Side-chain changes in a minibinder for a TlpA family protein disulfide reductase

The target, a TlpA family protein disulfide reductase from Chitinophaga: MNAFVMIWSFWMAAAVTRVSPAELESRLNRTDSPVVVNLWATWCAPCVEELPYFEKAAKKYPGVKFIYLSLDLDDAYPHQINAFIQKLGLTGEVWWMEESNANKYASIIDAQWKGSLPATLFIHPGKKYRKFVQGAMDEGAVMREVEWLVKNKSY

The starting binder, 69 residues long: QISQIDLFKSLYKKYTKKYLKKGLFEEKKEERESAIRKEAKENGYSEEFADQVIEALDQKYKRKLKEAQ

Backbone model:
Amino acid sequence: MNAFVMIWSFWMAAAVTRVSPAELESRLNRTDSPVVVNLWATWCAPCVEELPYFEKAAKKYPGVKFIYLSLDLDDAYPHQINAFIQKLGLTGEVWWMEESNANKYASIIDAQWKGSLPATLFIHPGKKYRKFVQGAMDEGAVMREVEWLVKNKSY
Amino acid sequence: QISQIDLFKSLYKKYTKKYLKKGLFEEKKEERESAIRKEAKENGYSEEFADQVIEALDQKYKRKLKEAQ
């Protein structure tokens, strides 16, 4: 345990990835693994408050892909979003939706979604499983939904 | 009901135009913040939401000050 370990930590710095609506749809359709998509913004306090629960679930279920999709306006990208990644210690993938008009991508998330935050999409493409939860979730709710996502069978 | 995202965008753009672009941001700080809190409350949103709109606008103002240097 020496100076070389500290050098390796430098290379793992998290950074937000810019996505379009088409890229969001393509990436969600290409995965075979279970996915959790959490919709948040740096200005959304209940979004930020629930993120540690999703990080706990990510550590417990490493086979599940956790995506934190930021809906911040473009002047928060990338610096303010990256600052929140660091402050919260987020280890999942953080994406920024470059399209500011939620009406143009809401159907990719859920047809009934009217742009309220927070919201979370649970998908298992291989099992044709899809569940959308609107509103803040406590830790128990997050763990139950992720457990169900992993154990749920195909329809 | 107007969504949280749509209201945030609307307030951010409105108050940028009304105060920041007109050079009134610091001069009319209390008027600006009071108006934002009132609009948030009228749309069923918390003081915490209003604080986030205010903070986002403050950050935009600070960036504009640095660009003018």

The site combines target loops carrying W43, L73, W113 and G115 with a helical stretch carrying D75. Binder helix 1 lays I5 against target W113 and G115, F8 against W43, and K9 and Y12 against L73. From binder helix 3, Q52 meets target W43, while K60 and R63 form salt bridges with D75, which also hydrogen-bonds to binder Y12.

All structures and outcomes here are computed, not measured, and real binding may differ. Every change is to the binder, and each design is compared with the parent, the best design up to that point.

1. D6->N + F8->Y ranks lower than the parent. In helix 1, N6 gains hydrogen bonds to target N101 and the A102 backbone, where D6 had no lasting contact. Y8 stays against target W43 and adds a hydrogen bond to it. These gains do not explain the decline.

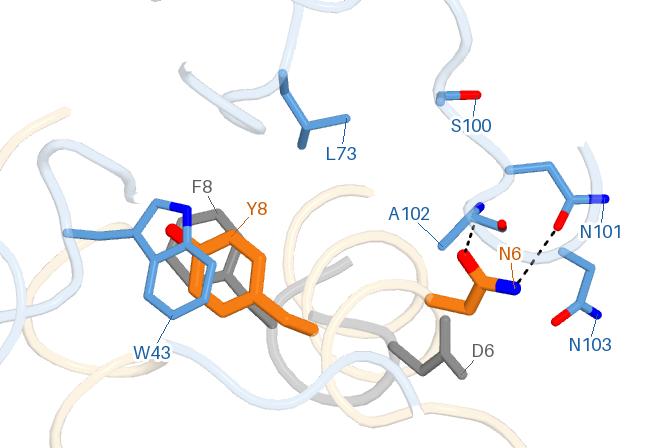
D6->N + F8->Y near target W43, L73 and N101, with old side chains gray, new ones orange and target residues blue. These views use one predicted model apiece and draw its polar contacts as dashes; the discussion ignores those that don't recur across predictions.

2. With K18->E + L65->K, predicted binding is weaker. Neither position, in helices 1 and 3 respectively, holds a contact with the target before or after. Altered charge or helix stability might matter, but the interface offers no explanation.

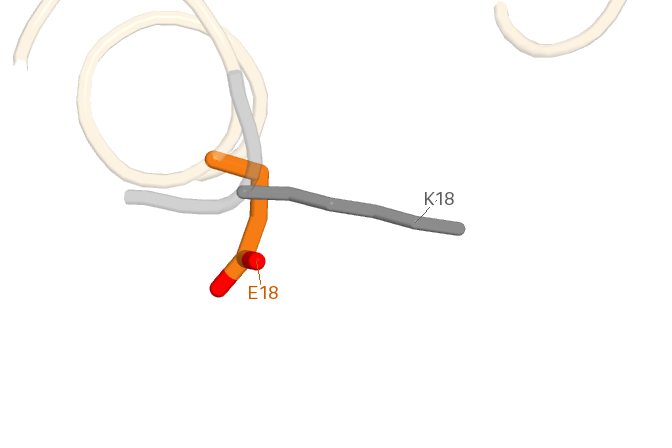
K18->E, with no target residue near enough to draw.

3. Q4->E + Q59->K sends computed binding down. In helix 1, Q4 only grazes target G115 and L117, whereas E4 rests against S116. In helix 3, K59 gives up a faint contact with target Q80. The binder shifts and its I5 leaves target W113, a loss of nonpolar contact that may outweigh new backbone hydrogen bonds from binder K9.

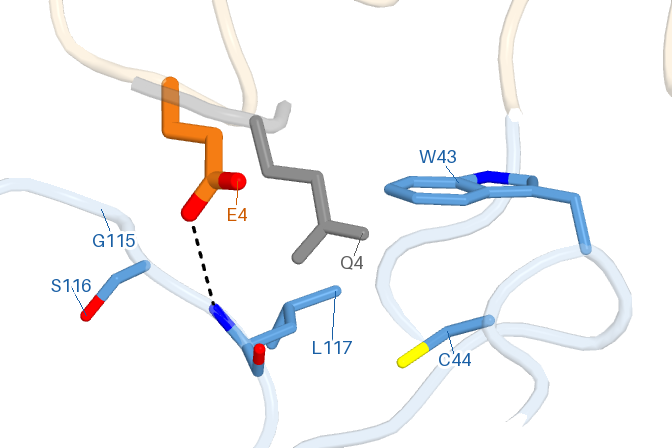
Q4->E beside target G115, S116 and L117.

4. Q4->M + F49->V ranks far lower. The binder can no longer be placed reliably. Q4 had only marginal target contacts, and F49 in helix 3 had no persistent ones. Shrinking the phenylalanine may disturb the binder's own core, though the two changes cannot be separated.

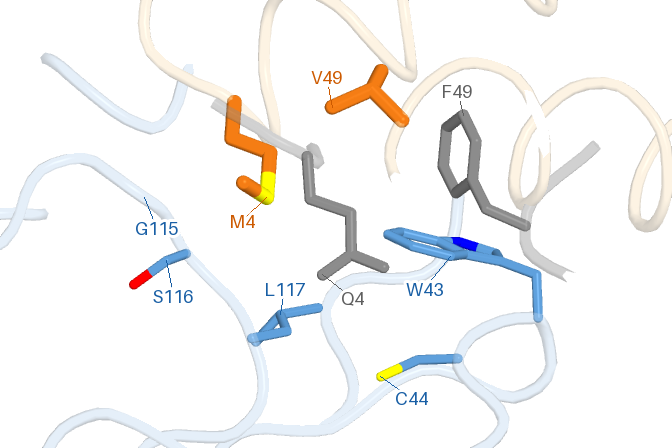
Q4->M + F49->V, shown with target W43, C44 and G115 to L117.

5. For I5->A + F8->Y, predicted binding is much weaker, and no dependable arrangement emerges. Alanine removes most of the branched side chain that lay against target W113 and G115. That is a plausible cause, since design 1 still docks with Y8, although I5->A is not tested alone.

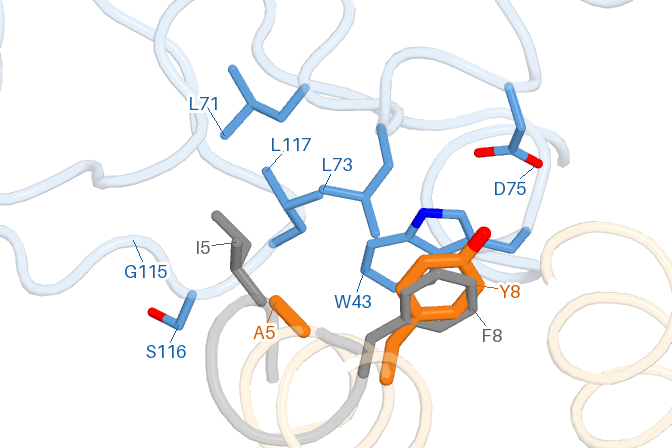
I5->A + F8->Y near target W43, L71, L73 and G115.

6. E48->H ranks lower. The parent's glutamate, in helix 3, has no stable target contact, and with histidine the binder's placement becomes uncertain. The contacts do not reveal why.

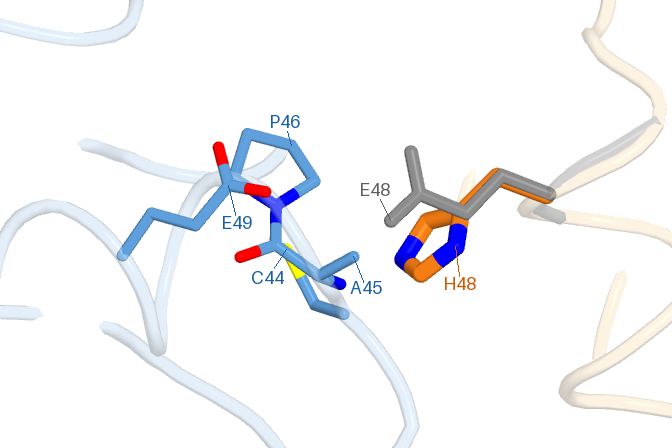
E48->H, overlaid on the parent's pose, near target C44, A45, P46 and E49.

7. With D6->N + L65->K, computed binding goes up, and this design becomes the parent. The neutral N6 lightly brushes target S100 to N103, K65 stays clear of the target, and binder Q59 gains contact with target T42. Each change has already appeared in a lower-ranking pair, so its effect seems to depend on its partner.

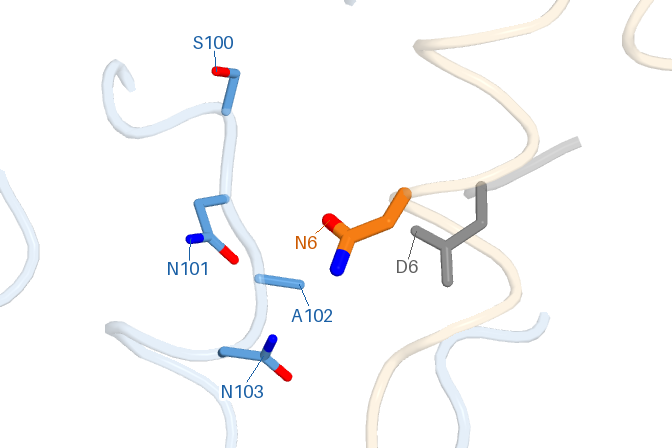
D6->N beside target S100 to N103.

8. E48->I + Q52->M ranks higher, and both helix 3 changes are kept. Position 48 only skims target P46, as it does in the parent. Where Q52 met target W43, M52 also reaches C44 and P46. A flexible, nonpolar methionine plausibly suits this patch of rings and sulfur better than an amide, though the gain belongs to the pair.

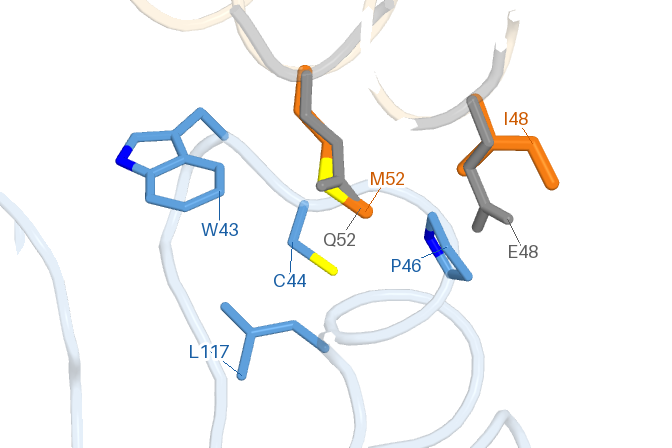
E48->I + Q52->M with target W43, C44, P46 and L117.

9. Predicted binding is stronger with F8->Y + Q59->K, giving a new parent. Y8 retains the phenylalanine's contacts with target W43 and L73. K59 abandons the glutamine's hydrogen bonds to target T42 and its contact with W43, which binder E55 and A56 also release. Meanwhile binder S3 settles against target G115, and Q4 hydrogen-bonds to the backbone of G115 and L117. Better seating of the binder's N-terminal end may more than repay what helix 3 loses.

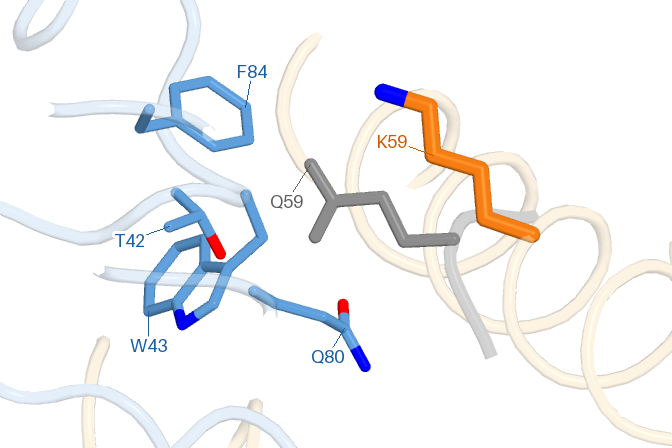
Q59->K near target T42, W43, Q80 and F84.

10. I5->F sends computed binding sharply down, leaving no trustworthy placement. In the parent, I5 nestles among target L71, A102, W113, G115 and L117, with a backbone hydrogen bond to G115. A rigid aromatic ring is probably too bulky for this pocket. Together with design 5, this suggests a need for a close fit in size and shape.

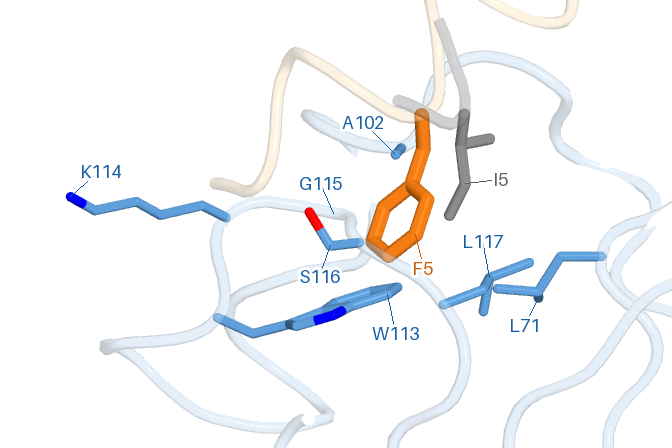
I5->F, overlaid on the parent's pose, among target L71, A102 and W113 to L117.

11. K9->A ranks higher and is carried forward. The helix 1 lysine lay against target L73 and S100 and hydrogen-bonded to the latter. Alanine keeps only L73, which binder K13 now touches too. A small, helix-favoring residue may fit beside the leucine without the cost of confining a long, charged side chain.

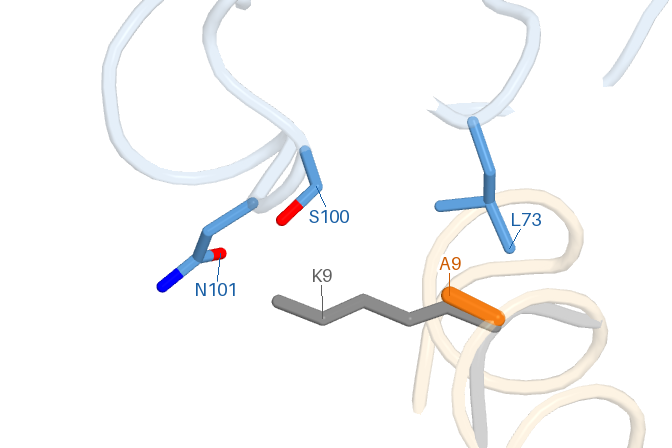
K9->A beside target L73, S100 and N101.

12. N6->W makes predicted binding weaker. The parent's asparagine hydrogen-bonds to target N101 and the A102 backbone, while tryptophan finds no lasting contact. Binder Q4 also loses its backbone bond to target G115, and I5 its contact with A102. The small amide appears to help seat the start of helix 1.

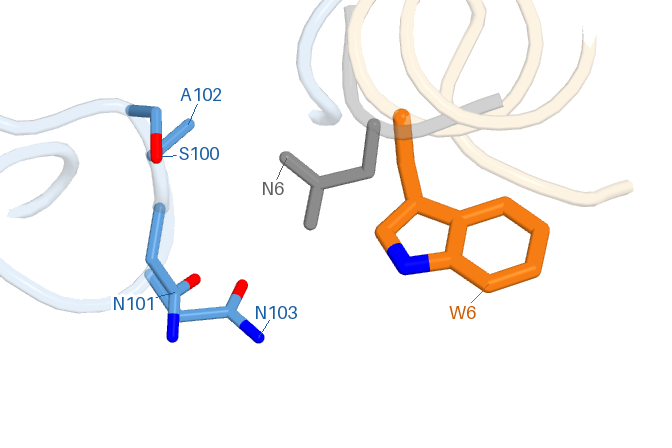
N6->W beside target S100 to N103.

13. Y12->Q + K60->A ranks much lower. Q12 still touches target L73 but loses the tyrosine's contact and hydrogen bond with D75, and A60 cannot form the salt bridge to that aspartate. Binder K13 and R63 also slip from target L73 and Q80. Depriving the carboxylate of its partners is a likely cause, with each change's share unknown.

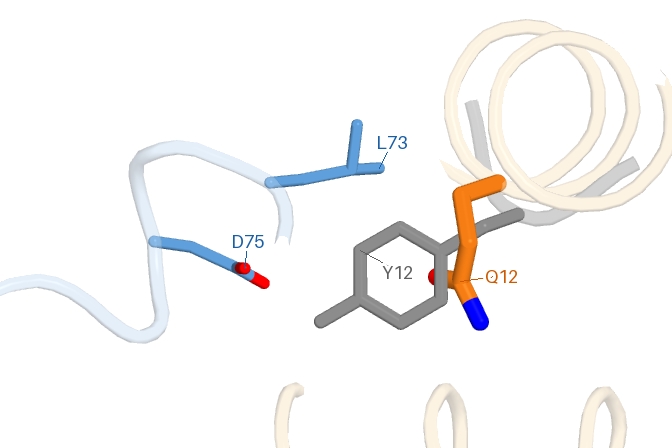
Y12->Q near target L73 and D75.

14. Computed binding goes down with S3->Y + N6->V. In the binder's N-terminal loop, Y3 extends the serine's contact with target G115 to A102, A106 and K114. V6, whose side chain cannot hydrogen-bond, merely brushes target N101 to N103, and binder I5 loses G115 while gaining W43. As in design 12, losing the asparagine's bonds may be costly, but the tyrosine could also contribute.

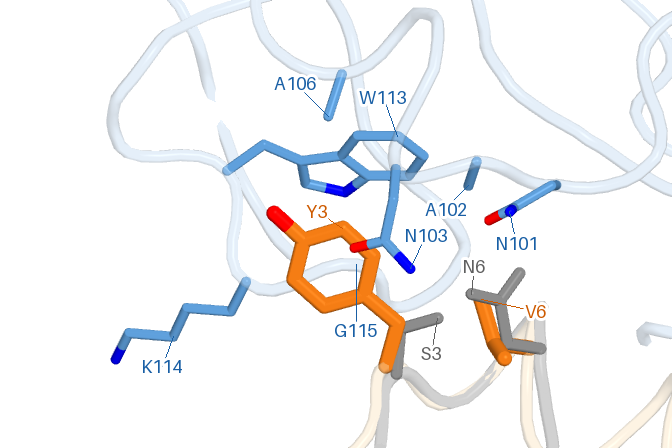
S3->Y + N6->V near target N101 to N103, A106 and W113 to G115.

15. A56->Q ranks lower. The helix 3 alanine is only just in reach of target W43, and glutamine lies firmly against it. However, binder M52 loses target C44, and R63 loses its hydrogen bond and contact with Q80. The larger side chain may prop the helix away from the target.

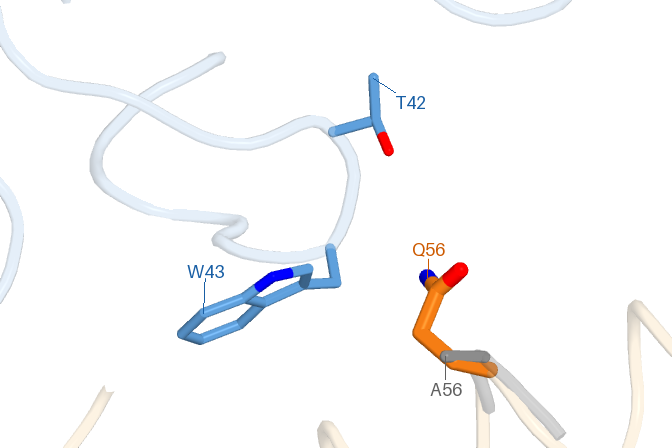
A56->Q beside target T42 and W43.

16. With A56->I + R63->L, predicted binding is far weaker. I56 presses on target W43, and binder M52 again loses C44, consistent with crowding at position 56. Further along helix 3, leucine replaces an arginine that hydrogen-bonded to target Q80 and makes no sustained contact. Both changes may contribute.

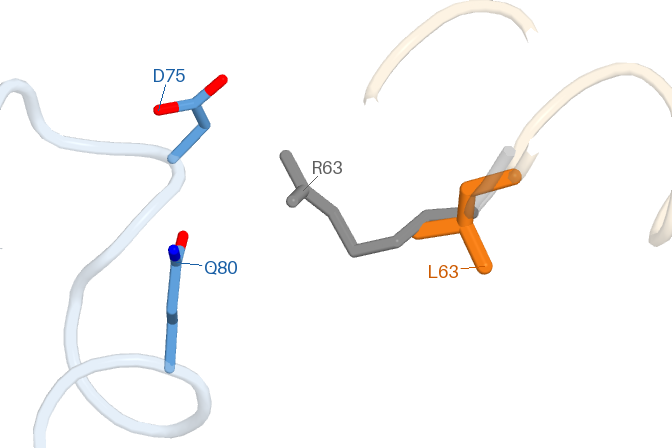
R63->L near target D75 and Q80.

Design 11 is the best overall, ranking far higher than the start, with a confidently predicted interface. It carries D6->N + F8->Y + K9->A + E48->I + Q52->M + Q59->K + L65->K.

Its sequence: QISQINLYASLYKKYTKKYLKKGLFEEKKEERESAIRKEAKENGYSEIFADMVIEALDKKYKRKKKEAQ

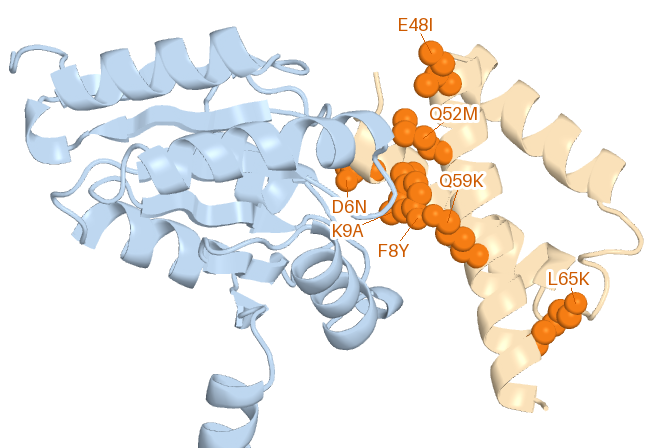
The final complex, with the target pale blue, the binder pale orange and side chains that differ from the start as orange spheres.

The predictions favor a binder whose helix 1 fits closely along the target's loops. That means isoleucine at position 5 for the pocket around target L71, W113 and L117, with Q4 bonding to the nearby target backbone and a small amide at 6 for target N101 and A102. An aromatic residue at 8 covers target W43 and L73, and alanine is preferred to lysine at 9. On helix 3, the favored design has methionine at 52 against target W43 and C44, and alanine at 56. Binder Y12 and K60 supply a hydroxyl and a positive charge for target D75, while R63 hydrogen-bonds to target Q80.

The predictions disfavor a much larger residue at 5, and probably a much smaller one, as well as nonpolar replacements at 6, added bulk at 56 and removal of the polar partners of target D75 and Q80. An added contact is no assurance of a higher rank, particularly when neighboring contacts are lost.